The target is cytochrome c2 from Rhodovulum adriaticum.

Target sequence: VDVSGDAAAGEKAFRQCITCHVVVDDSGETLAGRNAKVGPNLYKVPGRHAGQIEGFRYSDSMSQAGQNGLVWVEEEFVKYVQDPTGYLREYLGDSKARGAMTHKVRKEDEAVDIYAYLASLGVHEE

Starting minibinder sequence: QTAEEIEEQAVDIFLELVEGGGLRENLERAVLEGQSDEDFEMFVDQQSDSIVNELDEEVGLSAALKRRLRRRLRRLYRRLIRAIKRRARRQ

In silico complex, binder last:
Amino acid sequence: VDVSGDAAAGEKAFRQCITCHVVVDDSGETLAGRNAKVGPNLYKVPGRHAGQIEGFRYSDSMSQAGQNGLVWVEEEFVKYVQDPTGYLREYLGDSKARGAMTHKVRKEDEAVDIYAYLASLGVHEE
Amino acid sequence: QTAEEIEEQAVDIFLELVEGGGLRENLERAVLEGQSDEDFEMFVDQQSDSIVNELDEEVGLSAALKRRLRRRLRRLYRRLIRAIKRRARRQ
Repeated sequence: VDVSGDAAAGEKAFRQCITCHVVVDDSGETLAGRNAKVGPNLYKVPGRHAGQIEGFRYSDSMSQAGQNGLVWVEEEFVKYVQDPTGYLREYLGDSKARGAMTHKVRKEDEAVDIYAYLASLGVHEE
Repeated sequence: QTAEEIEEQAVDIFLELVEGGGLRENLERAVLEGQSDEDFEMFVDQQSDSIVNELDEEVGLSAALKRRLRRRLRRLYRRLIRAIKRRARRQ
């Protein structure tokens, strides 16, 4: 995947994500976050198809986005985390869609840096 | 738009997240997988703030109304989590 941000800055900015997310690798080691289980594990999210982690219940809108082939490349990730519900509404063409993630990463440079941080922890290969 | 109408909008957003957004199932899984009380409280605080901030952007809210809505939303989230924990203990 292409990455343009600063992973060290992204690590600091990731603190806003830890209420819902962890980054736990395949061996069970926690690479980032605490013990949050409400949101999906973000390990290898860069390059991953949206809405497809087994065992996790995605919102209807995120499931539809994944069925439409959404992949978390940098540009899409950065747009999504800045306005998750607004992104899904535009992507699906449905003004009534609502995503499960209500938090907004309000600064684009933080979103770019968070993507770089996640990519430094692992990228999805397919 | 009255404060009561805005409060009902906040409740409607909460209910939409719980039923259509998959939050109920994911909270159930988080309880079964042992998410700590501290992590649940962090979740509750951030989620309540996020809903209030969304409404503030849409309609503009006084500081007093924002505090009122946060309290209401925190109570709703806590009540849901407690109900899920009680149900999990019966199973």

Every structure and every effect on binding described here is a computed prediction, plausible perhaps, but not measured.

The E16G/Q35P mutant scores about level with the starting design, which remains the template, the design on which mutations are made. In the binder's first helix, Gly16 gives up the packing and salt bridge that Glu16 has with target Arg98. In the binder's loop, Gln35 lies against target Ala36 and hydrogen-bonds to the backbone of Lys37, whereas Pro35 only grazes Asn35. Binder Glu33 gains a salt bridge to Lys37, which may offset some of the loss.

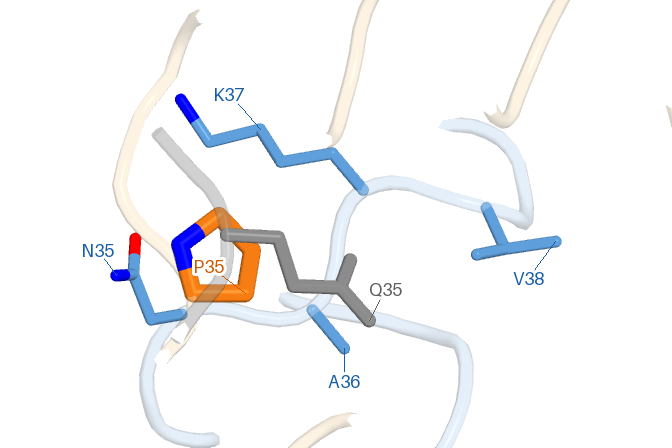
Q35P beside target Asn35, Ala36, Lys37 and Val38, with the old side chain in gray, the new one in orange and target residues in blue. The close-ups each come from a single predicted structure, whose polar contacts are dashed; the discussion ignores those that don't recur across predictions.

Q35P on its own is predicted to be harmless but no help, and is not kept. The binder again trades the Gln35 contacts for a salt bridge between its Glu33 and target Lys37. Since the outcome is alike with or without E16G, the Glu16 salt bridge appears to count for little.

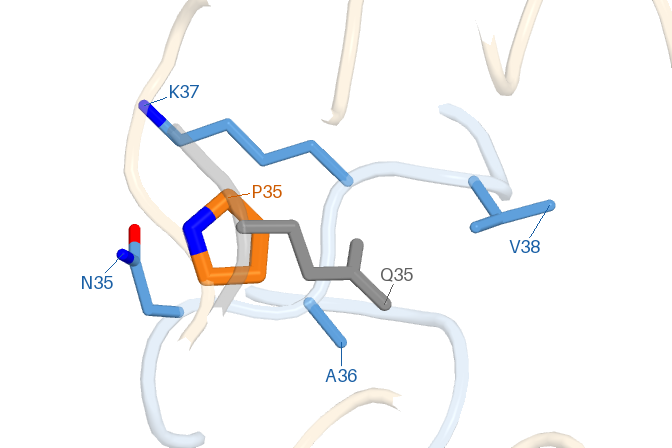
Q35P with target Asn35, Ala36, Lys37 and Val38.

Q47E, in the binder's third helix, scores below the template and is set aside. Both glutamine and glutamate hydrogen-bond to target Thr102, so the local contact does not explain the drop. The cause may lie elsewhere: binder Gly20 loses a backbone hydrogen bond to target Asp60, and binder Ile13 and Asn26 come away from target Arg98 and Val38, respectively.

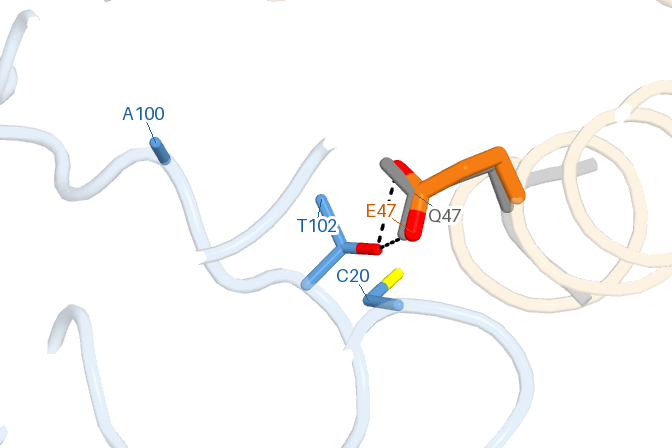
Q47E with target Cys20, Ala100 and Thr102.

S50D is predicted to be slightly helpful, and this mutant becomes the template. Ser50, on the third helix, merely rests against target Thr102. Aspartate reaches both Thr102 and His103 and hydrogen-bonds to them, suggesting that a short side chain ending in a carboxylate suits these polar loop residues.

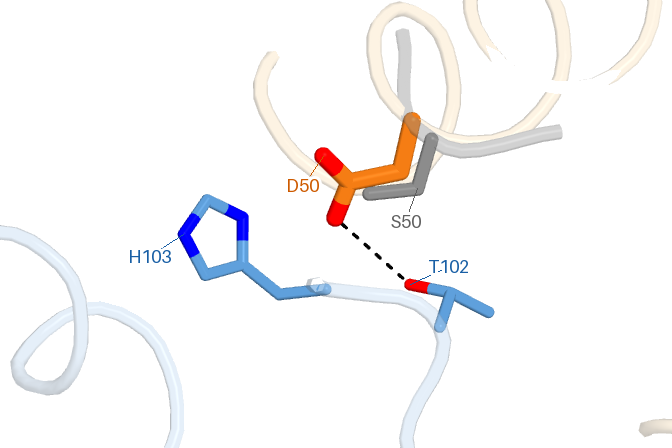
S50D with target Thr102 and His103.

The Q46N/D50Q mutant scores far below the template and is discarded. In the template, binder Gln46 hydrogen-bonds to target Thr19 and the backbone of Gln16, while Asp50, a helical turn away, engages Thr102 and His103. The mutant cannot be placed on the target with confidence, so there are no new contacts to compare, and this result alone cannot divide the blame between the mutations.

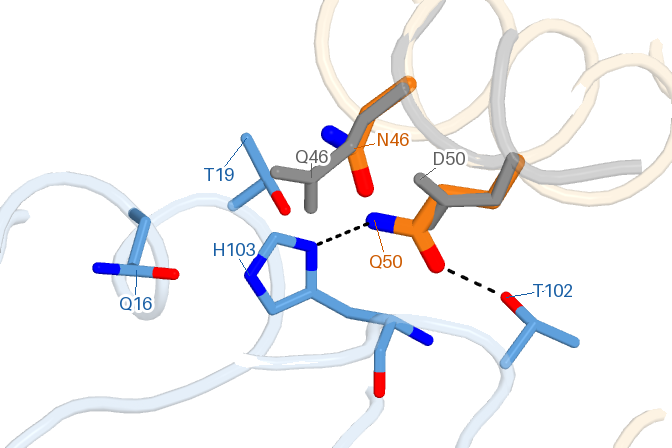
Q46N/D50Q with target Gln16, Thr19, Thr102 and His103.

G21L/Q47E scores above the template, and both mutations are carried forward. Gly21, in the first helix, hardly reaches the target, whereas leucine lies against target Ser59, Arg98 and Ala100. Glu47 retains the hydrogen bond to target Thr102 and now also packs against it, while binder Ile13 and Glu16 let go of Arg98. Because Q47E alone is unfavorable on the starting design, the space filled by leucine is the likelier source of the gain, although G21L is not tested by itself.

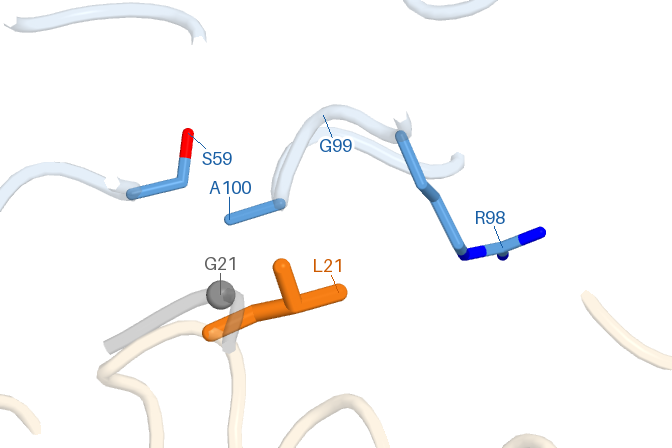
G21L with target Ser59, Arg98, Gly99 and Ala100.

L23I, in the second helix, is predicted to be harmful, so Leu23 stays. Leucine only brushes target Val38, and isoleucine is similarly marginal against Val38 and Ala100. Despite some gains elsewhere, binder Leu17 loses target Thr102, Leu21 loses Ser59, and Glu25 loses its salt bridge to Arg57. Branching close to the backbone may unsettle the way the first and second helices sit.

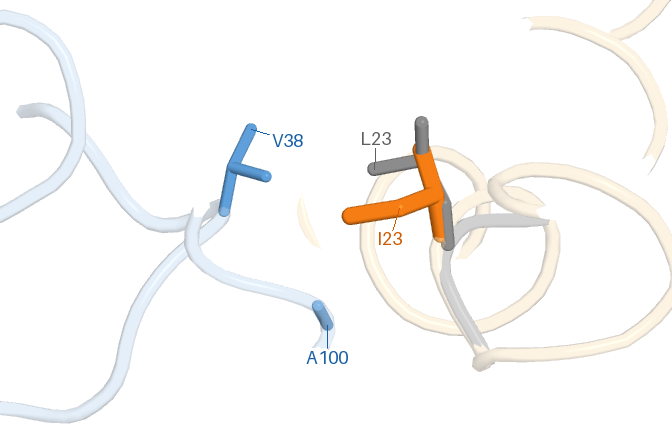
L23I with target Val38 and Ala100.

The L21N mutant scores below the template and is not kept. Asparagine still touches target Ser59 and adds hydrogen bonds to the backbone of Arg98 and Gly99, but it gives up leucine's packing against Arg98 and Ala100. Nonpolar contact seems to be worth more here, perhaps because an amide must shed bound water before it can bond to the target.

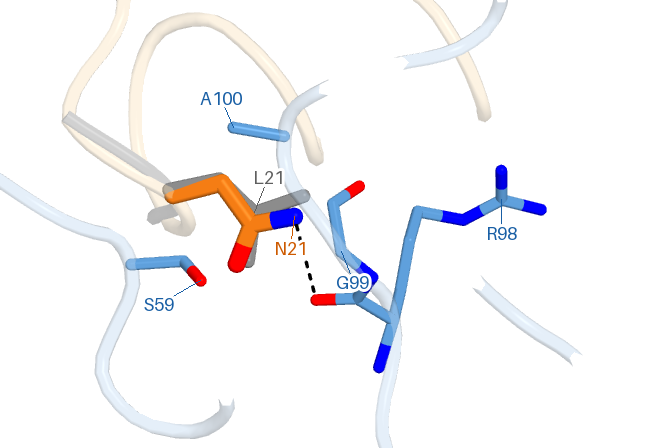
L21N with target Ser59, Arg98, Gly99 and Ala100.

With E33S, in the second helix, the predicted effect is harmful, and the template keeps Glu33. Both residues lie against target Lys37, and the serine mutant adds a backbone hydrogen bond there, while binder Asp39 stops packing against target Arg34. Removing a negative charge beside the lysine is a plausible cost, even though the template shows no salt bridge between them.

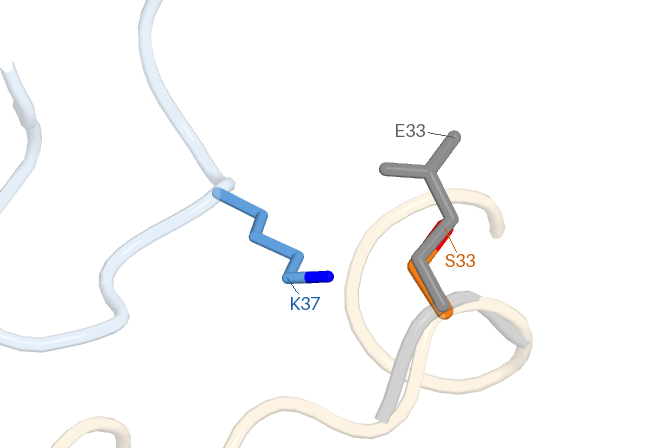
E33S with target Lys37.

L21F/Q35P is predicted to be very harmful, and neither mutation is retained. Phe21 meets the same target residues as leucine (Ser59, Arg98 and Ala100), while Pro35 again abandons Ala36 and Lys37. Binder Asp39 loses its packing with target Arg34 and its hydrogen bond to the Asn35 backbone, and binder Glu25 loses its salt bridge to Arg57. Q35P is neutral on the starting design, which casts suspicion on the bulky ring, but proline could also be less well tolerated in this template.

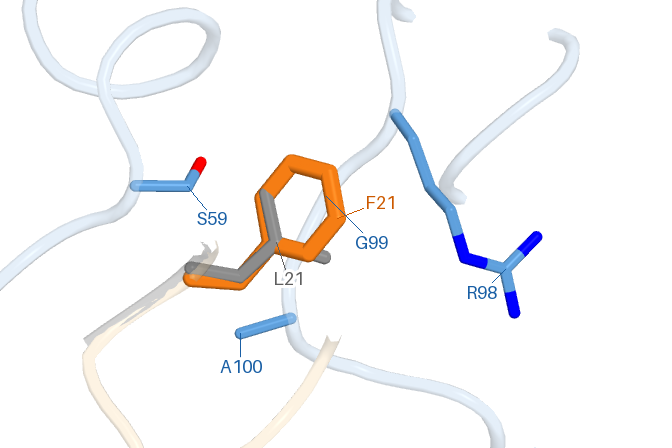
L21F with target Ser59, Arg98, Gly99 and Ala100.

R29E scores far below the template and is dropped. From the second helix, Arg29 hydrogen-bonds to the target backbone at Lys37 and Gly55 and leans on Phe56, but glutamate makes no lasting contact. Arginine can donate hydrogen bonds to backbone carbonyls and a carboxylate cannot, which probably accounts for much of the loss. Nearby, binder Glu25 also disengages from target Arg57.

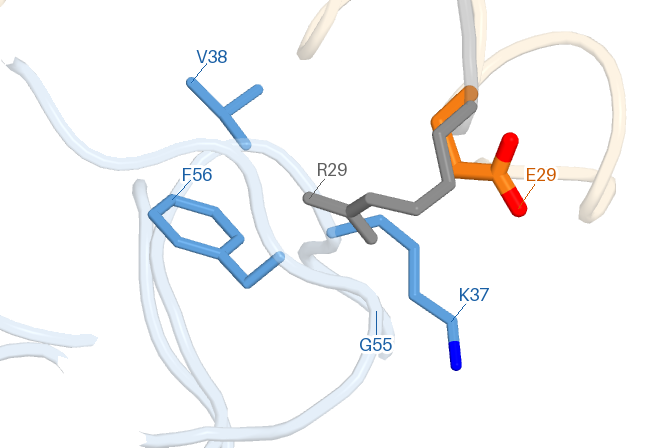
R29E with target Lys37, Val38, Gly55 and Phe56.

D50S, a return to the starting residue, is predicted to be harmful, so Asp50 remains. Serine still touches target Thr102 but neither packs against His103 nor hydrogen-bonds to it. This agrees with the forward mutation and supports the idea that reaching His103 is what makes aspartate useful.

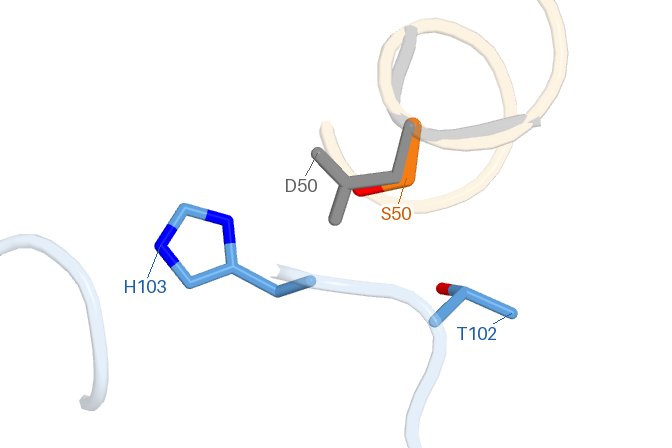
D50S with target Thr102 and His103.

The D39E mutant scores below the template, which is left as it is. At this third-helix position, either acid lies against target Arg34 and Asn35 and forms a salt bridge with Arg34, but only aspartate hydrogen-bonds to the Asn35 backbone. Binder Gln35 and Met42 also lose their packing with target Ala36 and Ile18, respectively. As the charge is unchanged, the extra methylene presumably spoils a close fit.

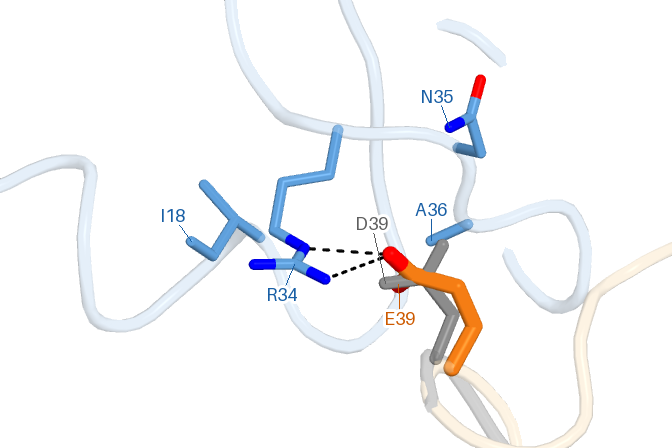
D39E with target Ile18, Arg34, Asn35 and Ala36.

Q35H is predicted to be strongly harmful and is not adopted. The contacts at this loop position do not show why: histidine preserves those of glutamine with target Ala36 and Lys37, and even adds packing against Lys37. However, binder Arg29 and Asp39 lose their hydrogen bonds to the target backbone at Lys37 and Asn35. The ring may disturb these neighbors, whose bonds survive when Q35P is made on the starting design.

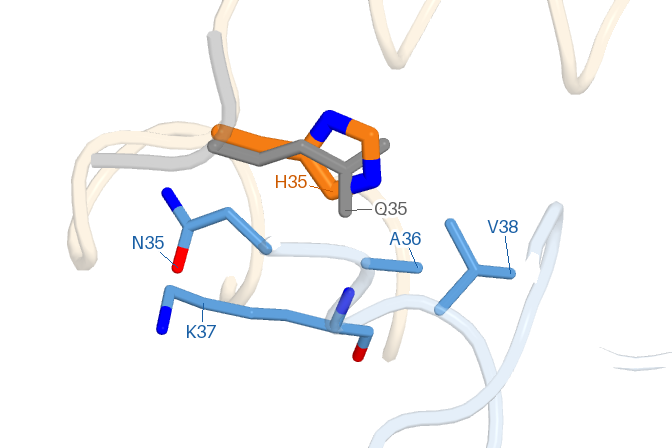
Q35H with target Asn35, Ala36, Lys37 and Val38.

I13D, in the first helix, scores above the template, and the mutant takes its place. The contacts offer no clear reason. Isoleucine and aspartate both just skim target Arg98, while binder Leu21 loses touch with target Ser59 and binder Glu54 loses its salt bridge to Arg98. An acid near the arginine might supply a longer-range attraction, but that is conjecture.

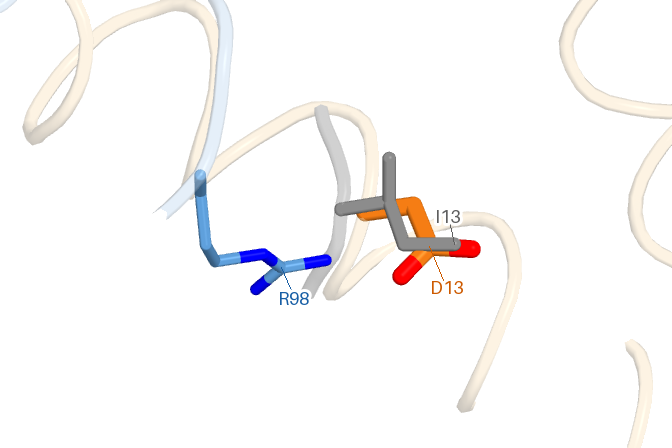
I13D with target Arg98.

For E16W the prediction is a harmful effect, and Glu16 is retained. Tryptophan lies against target Arg98 just as glutamate does and finds no new partner. Meanwhile binder Asp39 stops packing against target Asn35, and binder Gln46 loses a hydrogen bond to His103. Since glycine is tolerated here in E16G/Q35P, the added bulk is a likelier cause than the missing charge.

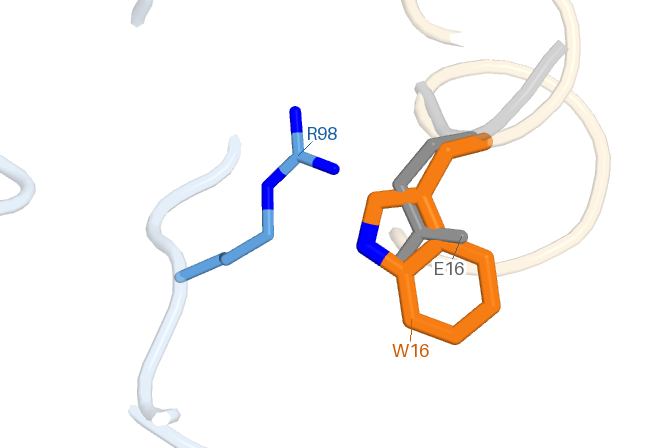
E16W with target Arg98.

Q46I scores far below the template and is discarded. Binder Gln46 spans the target from the backbone of Gln16 to His103, hydrogen-bonding to each while resting on Thr19. Isoleucine keeps only the contact with Thr19. With no polar group, it probably leaves the target's hydrogen-bonding partners in this patch unsatisfied.

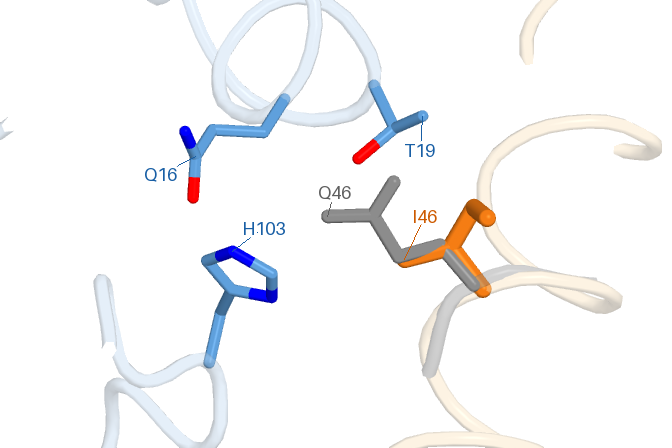
Q46I with target Gln16, Thr19 and His103.

Q46N is predicted to be harmless, scoring about level with the template, which keeps Gln46. The shorter amide loses the bonds to target Gln16 and His103 but hydrogen-bonds to Thr19, and binder Asp50 gains bonds to Thr102 and the His103 backbone. Either amide therefore seems to serve. This also points to D50Q, or the combination, as the trouble in Q46N/D50Q, though the templates differ.

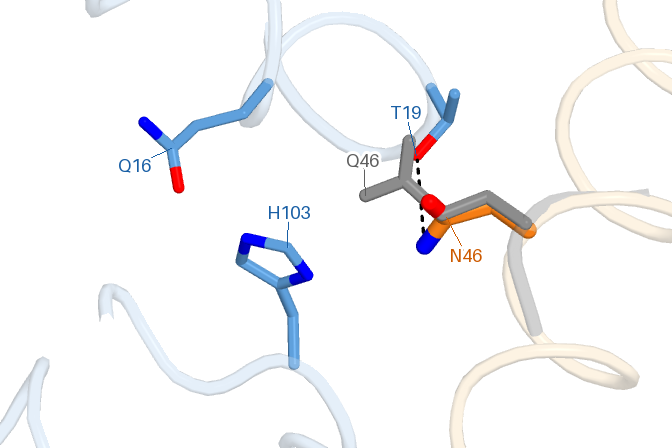
Q46N with target Gln16, Thr19 and His103.

The R29H mutant scores below the template and is not kept. In this template, Arg29 hydrogen-bonds to the target backbone at Lys37, Val38 and Gly55, whereas histidine reaches only Lys37. A shorter donor apparently does part of arginine's job, consistent with a milder penalty than that of R29E.

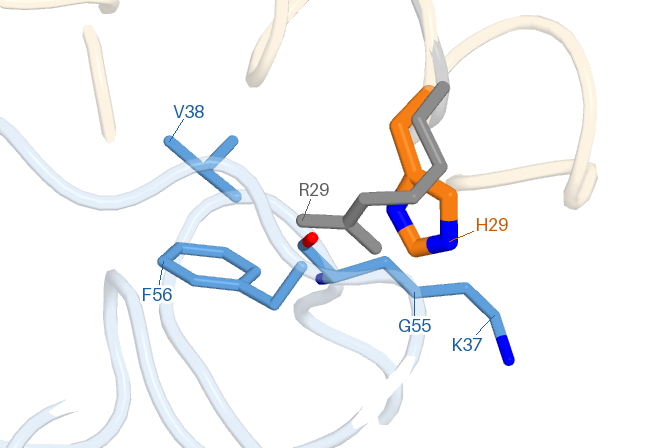
R29H with target Lys37, Val38, Gly55 and Phe56.

The best design overall is I13D/G21L/Q47E/S50D, which scores far above the starting design and has a confidently predicted interface.

Final sequence: QTAEEIEEQAVDDFLELVEGLGLRENLERAVLEGQSDEDFEMFVDQESDDIVNELDEEVGLSAALKRRLRRRLRRLYRRLIRAIKRRARRQ

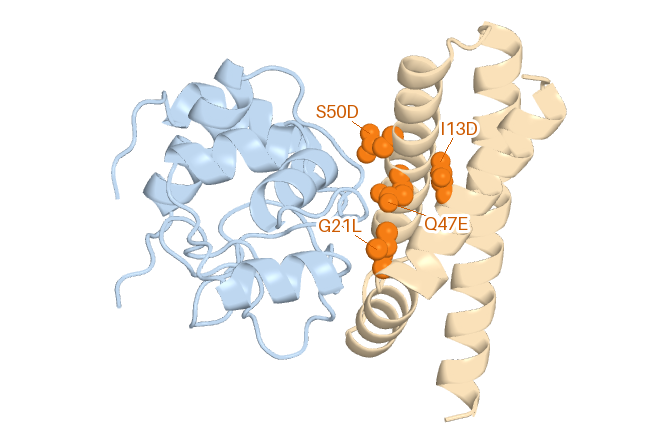
The whole final complex, with the target in pale blue, the binder in pale orange and the side chains of I13D/G21L/Q47E/S50D as orange spheres.

The predictions favor a binder that hydrogen-bonds to this target's loops, often to their backbone, with side chains of suitable reach. On the binder, that means a long donor, arginine, at position 29 for target Lys37, Val38 and Gly55, and a short acid at 39 for Arg34 and Asn35. It also means an amide at 46 beside target Thr19, and aspartate at 50 for Thr102 and His103. At binder position 21 they favor leucine, a medium-sized nonpolar side chain that lies against target Arg98 and Ala100.

Acids are preferred at binder positions 13 and 33, near target Arg98 and Lys37, although the reason is less certain. Glu47 is supported only in company with Leu21. Binder Leu17, Leu27, Met42 and Phe43 provide further nonpolar contact in the model, and Glu38, Glu54 and Glu57 pair with target Arg34, Lys104 and Arg106, but no mutant tests their importance.

The predictions argue against reversing the charge or shortening the donor at binder position 29, lengthening the acid at 39, and replacing the amide at 46 with isoleucine. They also disfavor asparagine at 21, isoleucine at 23, tryptophan at 16, histidine at 35 and possibly phenylalanine at 21. Several of these mutations preserve their own contacts while others nearby are lost, so a side chain is best judged together with its effect on its neighbors.